The target is a DUF1934 domain-containing protein from Brevibacillus (the chain shown may be one domain of it), and the binder is a nanobody, with each chain numbered sequentially from its first residue.

Target sequence: MQEVQVELTSRHKMYDEWQEDTHQYLGCCTQKGSDWYLTYKEQMEGAGEVNTVWKFSQQSISLLRQGAIQTKQRFQKGETDRTTYHSPHGIFSMEINVYKMKRNDENERPSVIQISYQLWLNEQYAGDHEISLQISWQ

Starting nanobody: EVQLQASGGGLVQAGGSLRLSCAASRSGFRPYMMGWYRQAPGKQRELVASITVYGITNYPDSVKGRFAISRDNAENTVYLQMNSLKPEDTAVYYCNTSQGLGDFFWGQGTQVTVSS

A model of the two together, with the target as the first chain:
Amino acid sequence: MQEVQVELTSRHKMYDEWQEDTHQYLGCCTQKGSDWYLTYKEQMEGAGEVNTVWKFSQQSISLLRQGAIQTKQRFQKGETDRTTYHSPHGIFSMEINVYKMKRNDENERPSVIQISYQLWLNEQYAGDHEISLQISWQ
Amino acid sequence: EVQLQASGGGLVQAGGSLRLSCAASRSGFRPYMMGWYRQAPGKQRELVASITVYGITNYPDSVKGRFAISRDNAENTVYLQMNSLKPEDTAVYYCNTSQGLGDFFWGQGTQVTVSS
């Protein structure tokens, strides 16, 4: 288990304009076989704590969030993932279609992950979204 | 910093209607999610309605069909139309926004009182 610095940038496109949020976390990374796990905690003002786990596999990336947000999402290029998203704003059926996914490793460890996907909530188009995750190893 | 101002509360008889509004006062801020919550004395704050920037809504069963959320994206303003009001709807109503799927900003509440 190794401590890392995590920078998560989330973007969504609204009226041809991108809106983005960037957050920084202190996280921990662990390798199990060929898979890497990144864990960190998110503090959401007014809503509470979220325990977040990323799993980086060779062909897919999984995201599990538990707490004020509850969801399990799988990102794999060219595949549609369907899940339930529980949030302070309600429960949504969530569908994602990943159309771009990049992963760069440093010294055989995940370092930069970029995921671009289309989102549907309750079967209605909810925009283009991008996630950029930067892991700084010490 | 995002400031939220909820307004439109008041006293109304059962069966009546009220319309609440809440504007986010920050230039360039364009929230992805907006929502309404309520808290009655001695109870937990509960979701009443939410809406995405694309107009996707969510309601709990307790208000579905009676309440309608809407938003004006140009004014960063969210509205709650409350019809067929019941004494059980008496509460302080709060608005909330999030810029992404995880960030939350709360406004000050407005009192709604429904008399029998």

Every structure and every binding effect described here is a computed estimate, and only experiments could confirm it.

What happens to predicted binding when the starting nanobody, the first incumbent, takes R30E + N58Y + T97Q + G102Y, one mutation in CDR1, one in CDR2 and two in CDR3? It becomes much weaker, so the incumbent stays. In the starting design, R30 lies against the target's M14 and Q19, while the N58 side chain hydrogen-bonds to the backbone of I91 and rests on F92. T97 and G102 make only slight contact, with H89 and M44 respectively. The model finds no reliable placement for the variant, so its new contacts can't be read. One possible reason is bulk: tyrosine is far larger than the glycine it replaces at 102. With four mutations made together, none can be singled out.

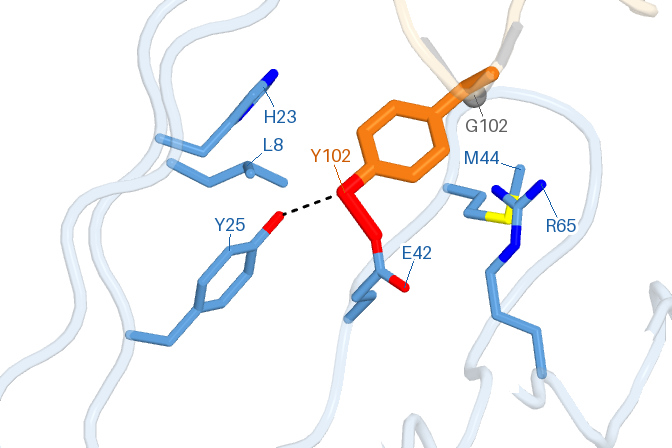
Close-up of the binder's G102Y, with the old side chain in gray, the new one in orange and target residues including H23, M44 and R65 in blue. Dashes in these pictures mark polar contacts in a single prediction; the description keeps to bonds found in a majority of the models.

Now take the starting design again and change Y32L + M33Q + M34H in CDR1 and D103Y in CDR3. How does this variant compare? Its predicted binding is much weaker, and the incumbent is kept. Y32 had packed against H12 and H129 of the target, and its side chain had hydrogen-bonded to the backbone of A126. M33 sat on H89 and F92, M34 only grazed H89, and D103 hydrogen-bonded to H23 while lying near the like-charged D21. Again no dependable pose emerges. Perhaps polar glutamine suits the contact with F92 less well than methionine does, but the four changes can't be separated.

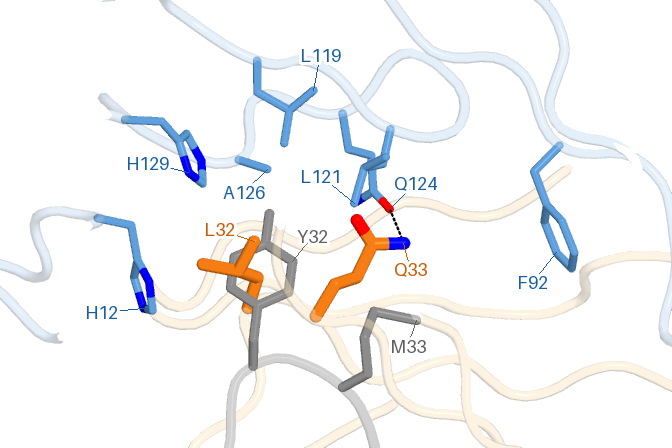
Close-up of the binder's Y32L and M33Q, with target residues including H12, F92, A126 and H129.

Does the starting design tolerate Y54G in CDR2 together with S98N + F104S in CDR3? Predicted binding turns out weaker, and the variant is set aside. Y54 had rested on A126 and G127, with a side-chain hydrogen bond to the backbone of K13. F104 had filled a patch formed by M44, A47, P88 and H89, while S98 made only slight contact with H89. The model can't place the variant reliably. A likely factor is lost bulk, since glycine and serine are much smaller than the aromatic residues they replace, though the trio can't be untangled.

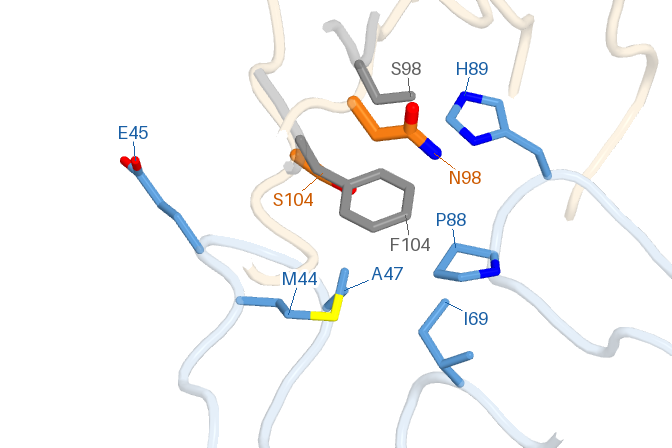
Close-up of the binder's F104S and S98N, with the variant laid onto the earlier design's pose and target residues including M44, A47, P88 and H89.

I56 sits in CDR2. What does the single mutation I56L do to the starting design? It makes predicted binding weaker, so I56 remains. The isoleucine had packed against L121, Q124 and A126 on the target, and the leucine's contacts can't be read because no trustworthy pose results. Both side chains are nonpolar and equal in atom count, differing only in where they branch. The inference is that shape, as well as greasiness, matters here.

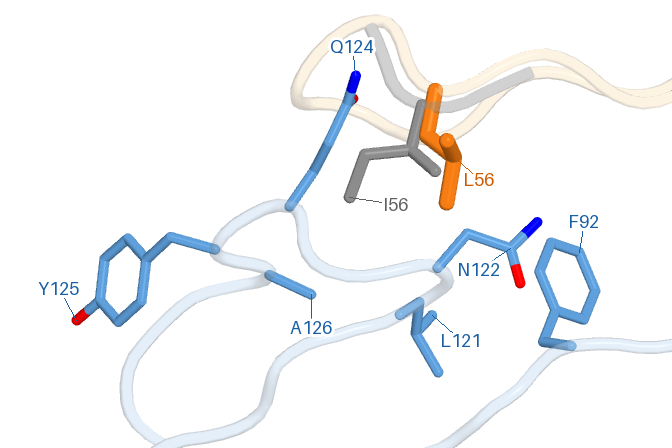
Close-up of the binder's I56L, with target residues including L121, N122, Q124 and A126.

In CDR3, Q99 lies against the target's D21. How does Q99K alter the starting design? Predicted binding is stronger, and this variant becomes the incumbent. K99 keeps the packing on D21 and adds a salt bridge to it. Elsewhere, L101 now packs on H129, D103 on E45, and F104 forms a backbone-to-backbone hydrogen bond with E45. The plain reading is that a positive side chain suits an acidic neighbor better than a neutral one does.

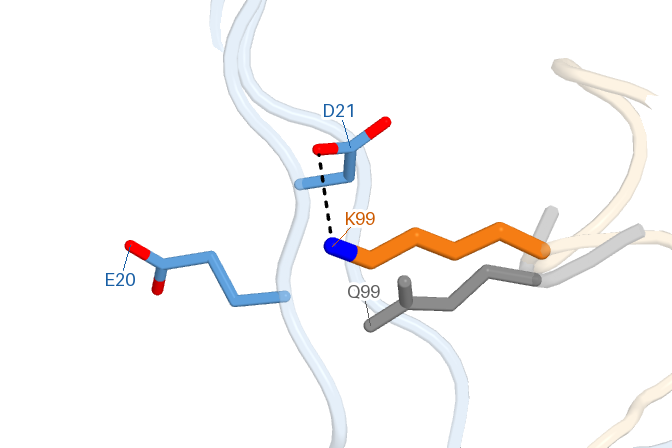
Close-up of the binder's Q99K, with the target residues E20 and D21.

With K99 in place, suppose Y32 in CDR1 loses only its hydroxyl group, through Y32F. Is the result stronger or weaker? Weaker, by prediction, so the incumbent keeps Y32. In the incumbent, the tyrosine hydrogen-bonds to H129 and to the backbone of A126. The phenylalanine still packs on H12 and H129 and adds L121, but both hydrogen bonds are gone. So are the contacts of L101 with H129 and of D103 and F104 with E45. Losing the polar hydroxyl probably contributes in this setting.

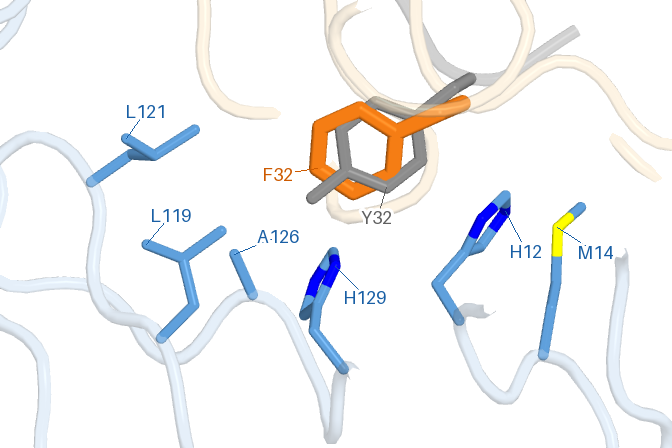
Close-up of the binder's Y32F, with target residues including H12, L121, A126 and H129.

What if the incumbent takes N58I in CDR2 and G102T + D103N in CDR3? This variant shows stronger predicted binding and is carried forward. I58 gives up the side-chain hydrogen bond to the backbone of I91 but packs on G90 and F92. T102 now packs on M44, a residue that F104 no longer touches. N103 trades the bond to H23 and the packing on E45 for a hydrogen bond to D21. Around them, Y32 gains M14, M33 gains Y85 and I56 gains N122. Removing a negative charge near acidic D21 and E45 may help, but no variant tests these three mutations apart.

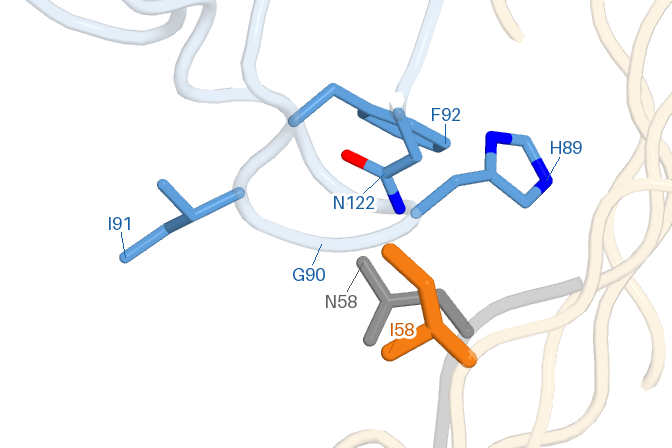
Close-up of the binder's N58I, with target residues including G90, I91 and F92.

S98 in CDR3 only grazes the target's H89. What follows from S98N alone? Predicted binding is weaker, and S98 stays. The asparagine touches Y85 and H89 just as lightly, and the neighboring N96 even gains packing on H89. The contacts therefore don't explain the loss. All that can be said is that a slightly larger polar side chain seems unwelcome here.

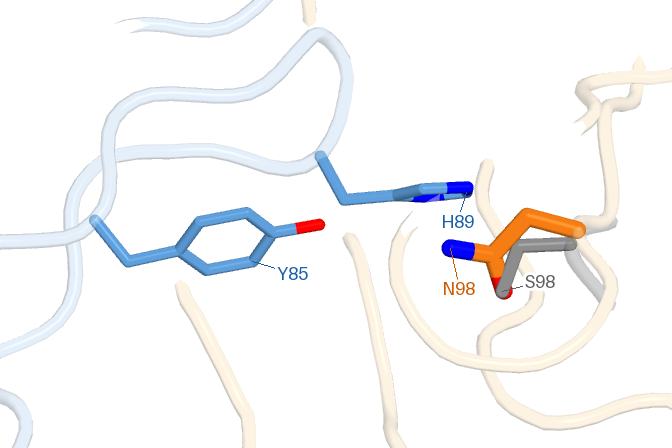
Close-up of the binder's S98N, with the target residues Y85 and H89.

How does the incumbent respond to Y32F + Y54I + G100L + L101F, which touch all three binding loops? Predicted binding comes out stronger, and all four mutations are kept. F32 packs on H12 and L121, without the tyrosine's hydrogen bonds. I54 keeps A126 and adds Q124, but loses G127 and the bond to the backbone of K13. L100 packs on Y85 and hydrogen-bonds to it through its own backbone, where G100 barely met H12. F101 moves onto I69, Y85 and M94. N96 and S98 gain contacts with H89, while R30 loses M14 and Q19, and K99 loses a bond to the backbone of E20. Added nonpolar surface in CDR3 is a plausible benefit. Y32F was predicted to be weaker alone, so the gain belongs to the set and not to any one member.

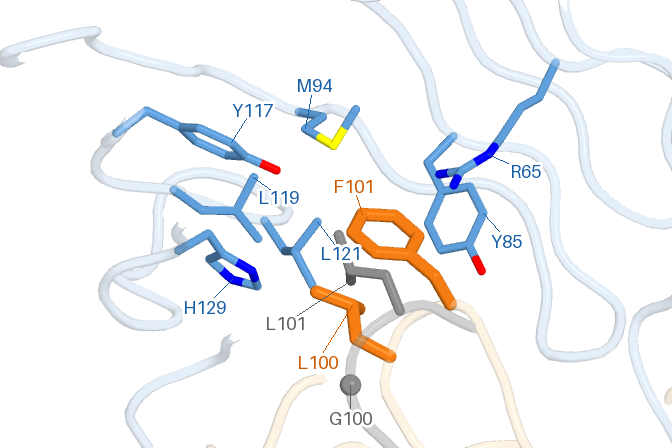
Close-up of the binder's L101F and G100L, with target residues including Y85, M94, L119 and H129.

F101 now sits among I69, Y85 and M94. What does F101V do? Predicted binding drops to much weaker, and F101 is retained. V101 packs instead on L63 and I131, so that none of the phenylalanine's contacts survive. V53 loses Y15, N96 loses its packing on H89, and F104 loses its backbone bond with E45. New backbone hydrogen bonds from G28 to Q19 and from R30 to H12 don't make up for this. The inference is that valine, smaller and not aromatic, can't replace phenylalanine here.

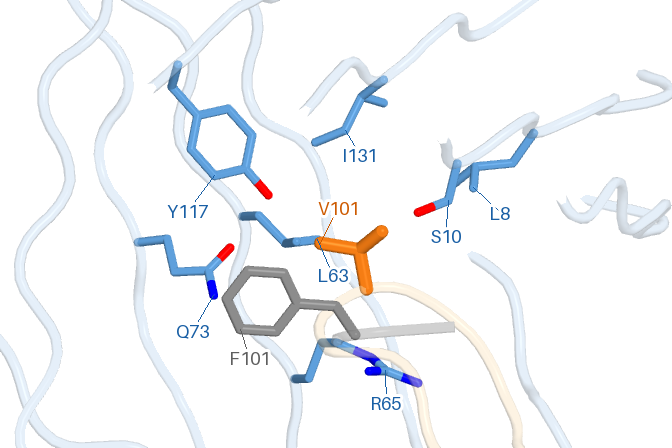
Close-up of the binder's F101V, with the old binder laid onto the new pose and target residues including L63, R65 and I131.

Can the incumbent accept F32I in CDR1 with N96D + T97N in CDR3? The prediction is much weaker binding, and the incumbent is unchanged. F32 had packed on H12 and L121, N96 had both hydrogen-bonded to H89 and packed on it, and T97 had touched H89 lightly. The variant has no pose firm enough to show what replaces these contacts. Loss of the aromatic ring at 32 may matter, but the two accompanying mutations leave that open.

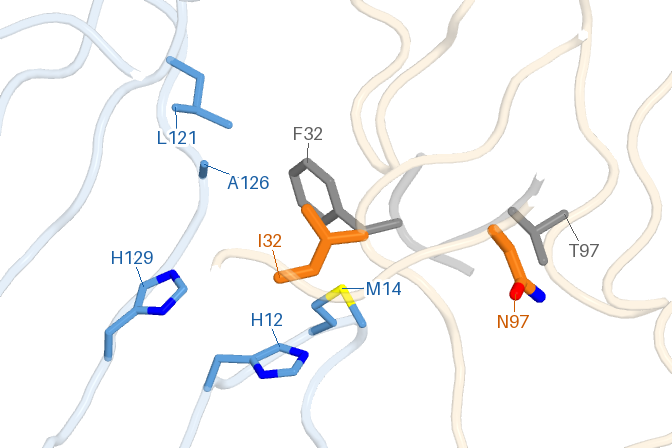
Close-up of the binder's F32I and T97N, with target residues including H12, L121, A126 and H129.

L100, in CDR3, packs on Y85. What if L100G returns this one position to glycine? Predicted binding is much weaker, so the leucine stays. G100 makes only faint contact with H12, and both the packing on Y85 and the backbone hydrogen bond to it disappear. N96 and S98 also lose contacts with H89. R30 regains Q19, F32 regains H129 and K99 regains its bond to the backbone of E20, evidently without compensating. Because the mutation stands alone, it suggests that leucine's nonpolar bulk is important in this context.

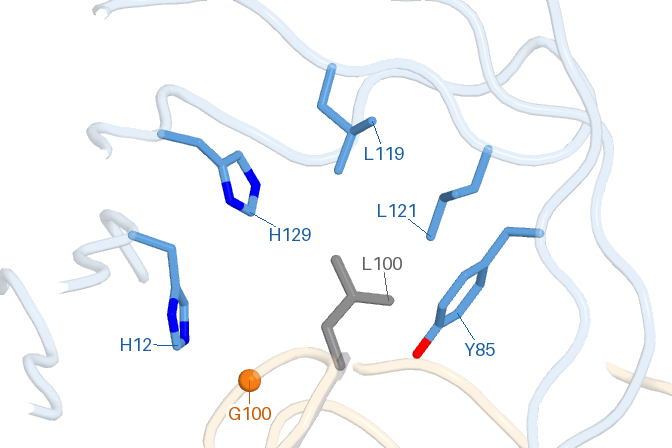
Close-up of the binder's L100G, with target residues including H12, Y85, L119 and H129.

F29 is a CDR1 residue with no lasting contact to the target. Does F29Y, which adds a hydroxyl group, change anything? Predicted binding is stronger, and the variant becomes the incumbent. Y29 makes no lasting contact either. The one recorded gain is at a distance, where L100 now also packs on L119. The contacts don't show how the tyrosine brings this about, so the benefit is best left unexplained.

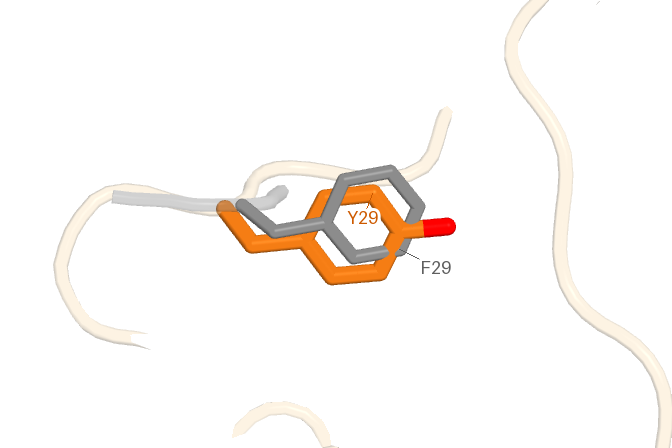
Close-up of the binder's F29Y, with no target residue close enough to be drawn.

What becomes of the incumbent with S50G in CDR2 and N96D + L100I + F104Y in CDR3? Its predicted binding is much weaker, and none of the four is kept. G50 loses the serine's packing on H89 and its side-chain hydrogen bond to that residue's backbone. D96 still bonds to H89 and packs on it. I100 gives up Y85 for H12 and H129, while Y104 keeps most of the phenylalanine's surroundings but not I69. Y37 and S98 each lose a hydrogen bond to H89. Glycine has no side chain to replace what serine offered, a probable cost, although the share of each mutation is unknown.

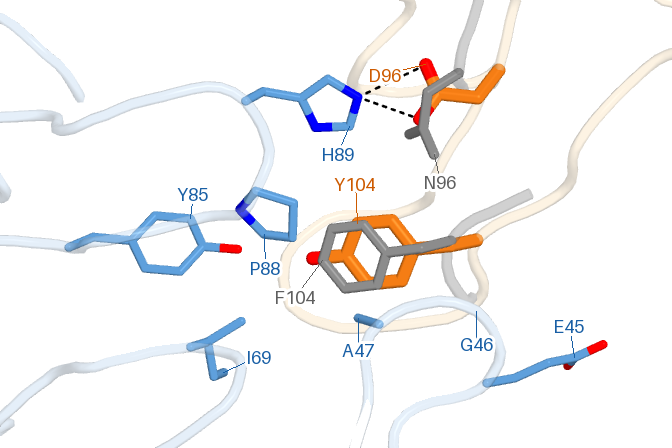
Close-up of the binder's F104Y and N96D, with target residues including E45, A47, P88 and H89.

And if the incumbent instead takes F32W in CDR1 with S98N + L100I + F104L in CDR3? Predicted binding is again much weaker, and the incumbent stands. W32 holds the same partners as F32: H12, L121 and A126. N98 keeps the hydrogen bond to H89, and L104 loses only I69. I100, however, swaps Y85 and L119 for H12 and H129, and Y37 loses its contacts with H89. N103 gains E45, to no evident advantage. Isoleucine's different branching may suit position 100 poorly, but the mutations came together.

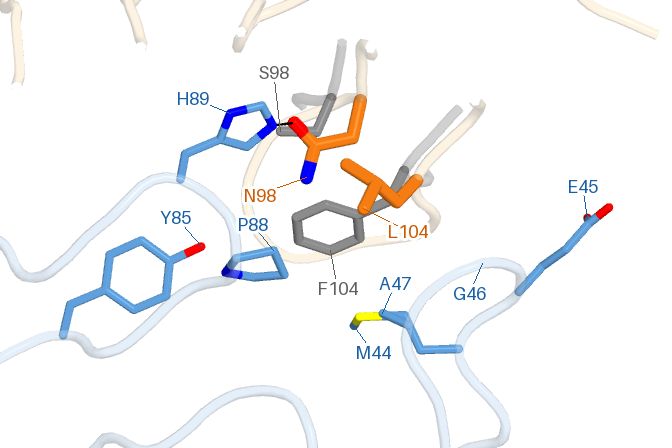
Close-up of the binder's F104L and S98N, with target residues including E45, A47, P88 and H89.

The best design overall is therefore the F29Y variant, whose predicted binding is much stronger than that of the starting nanobody. It carries F29Y + Y32F + Y54I + N58I + Q99K + G100L + L101F + G102T + D103N.

Final nanobody: EVQLQASGGGLVQAGGSLRLSCAASRSGYRPFMMGWYRQAPGKQRELVASITVIGITIYPDSVKGRFAISRDNAENTVYLQMNSLKPEDTAVYYCNTSKLFTNFFWGQGTQVTVSS

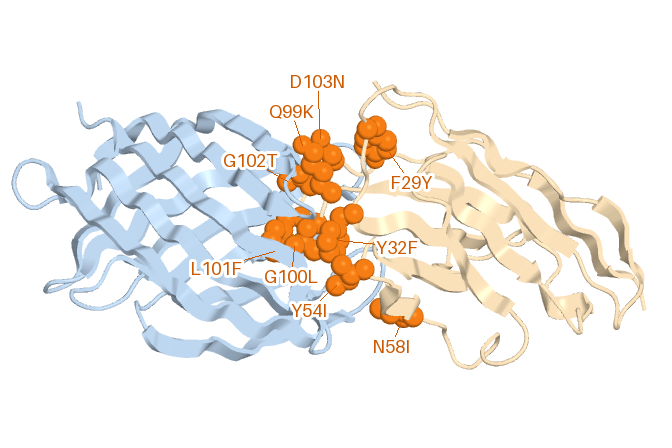
The whole final complex, with the target in pale blue, the binder in pale orange and the side chains that differ from the start as orange spheres.

What does this target want from a binder? The predictions favor a largely nonpolar CDR3 tip, with leucine at 100 against Y85 and L119 and phenylalanine at 101 against Y85 and M94. Glycine at 100 and valine at 101 each did much harm alone. They also favor a positive charge at 99 to pair with D21, and isoleucine at 56, where even leucine was predicted to be weaker.

Other preferences are less certain. Phenylalanine at 104 fills the patch around A47, P88 and H89, and serine, tyrosine and leucine there appeared only in weaker combinations. An aromatic residue at 32 looks sensible, but tyrosine was better than phenylalanine in the one direct comparison, made before the CDR3 changes. Isoleucine at 54 and 58, threonine at 102 and a neutral asparagine at 103 all arrived in successful groups, so their separate worth is unknown. S50 and N96 both engage H89 and are reasonable to keep. S98 is better left alone, and tyrosine at 29 is favored without a clear reason.

The things to avoid are trimming the nonpolar side chains at 100 and 101, enlarging S98 to asparagine and, more tentatively, placing negative charge near D21 and E45.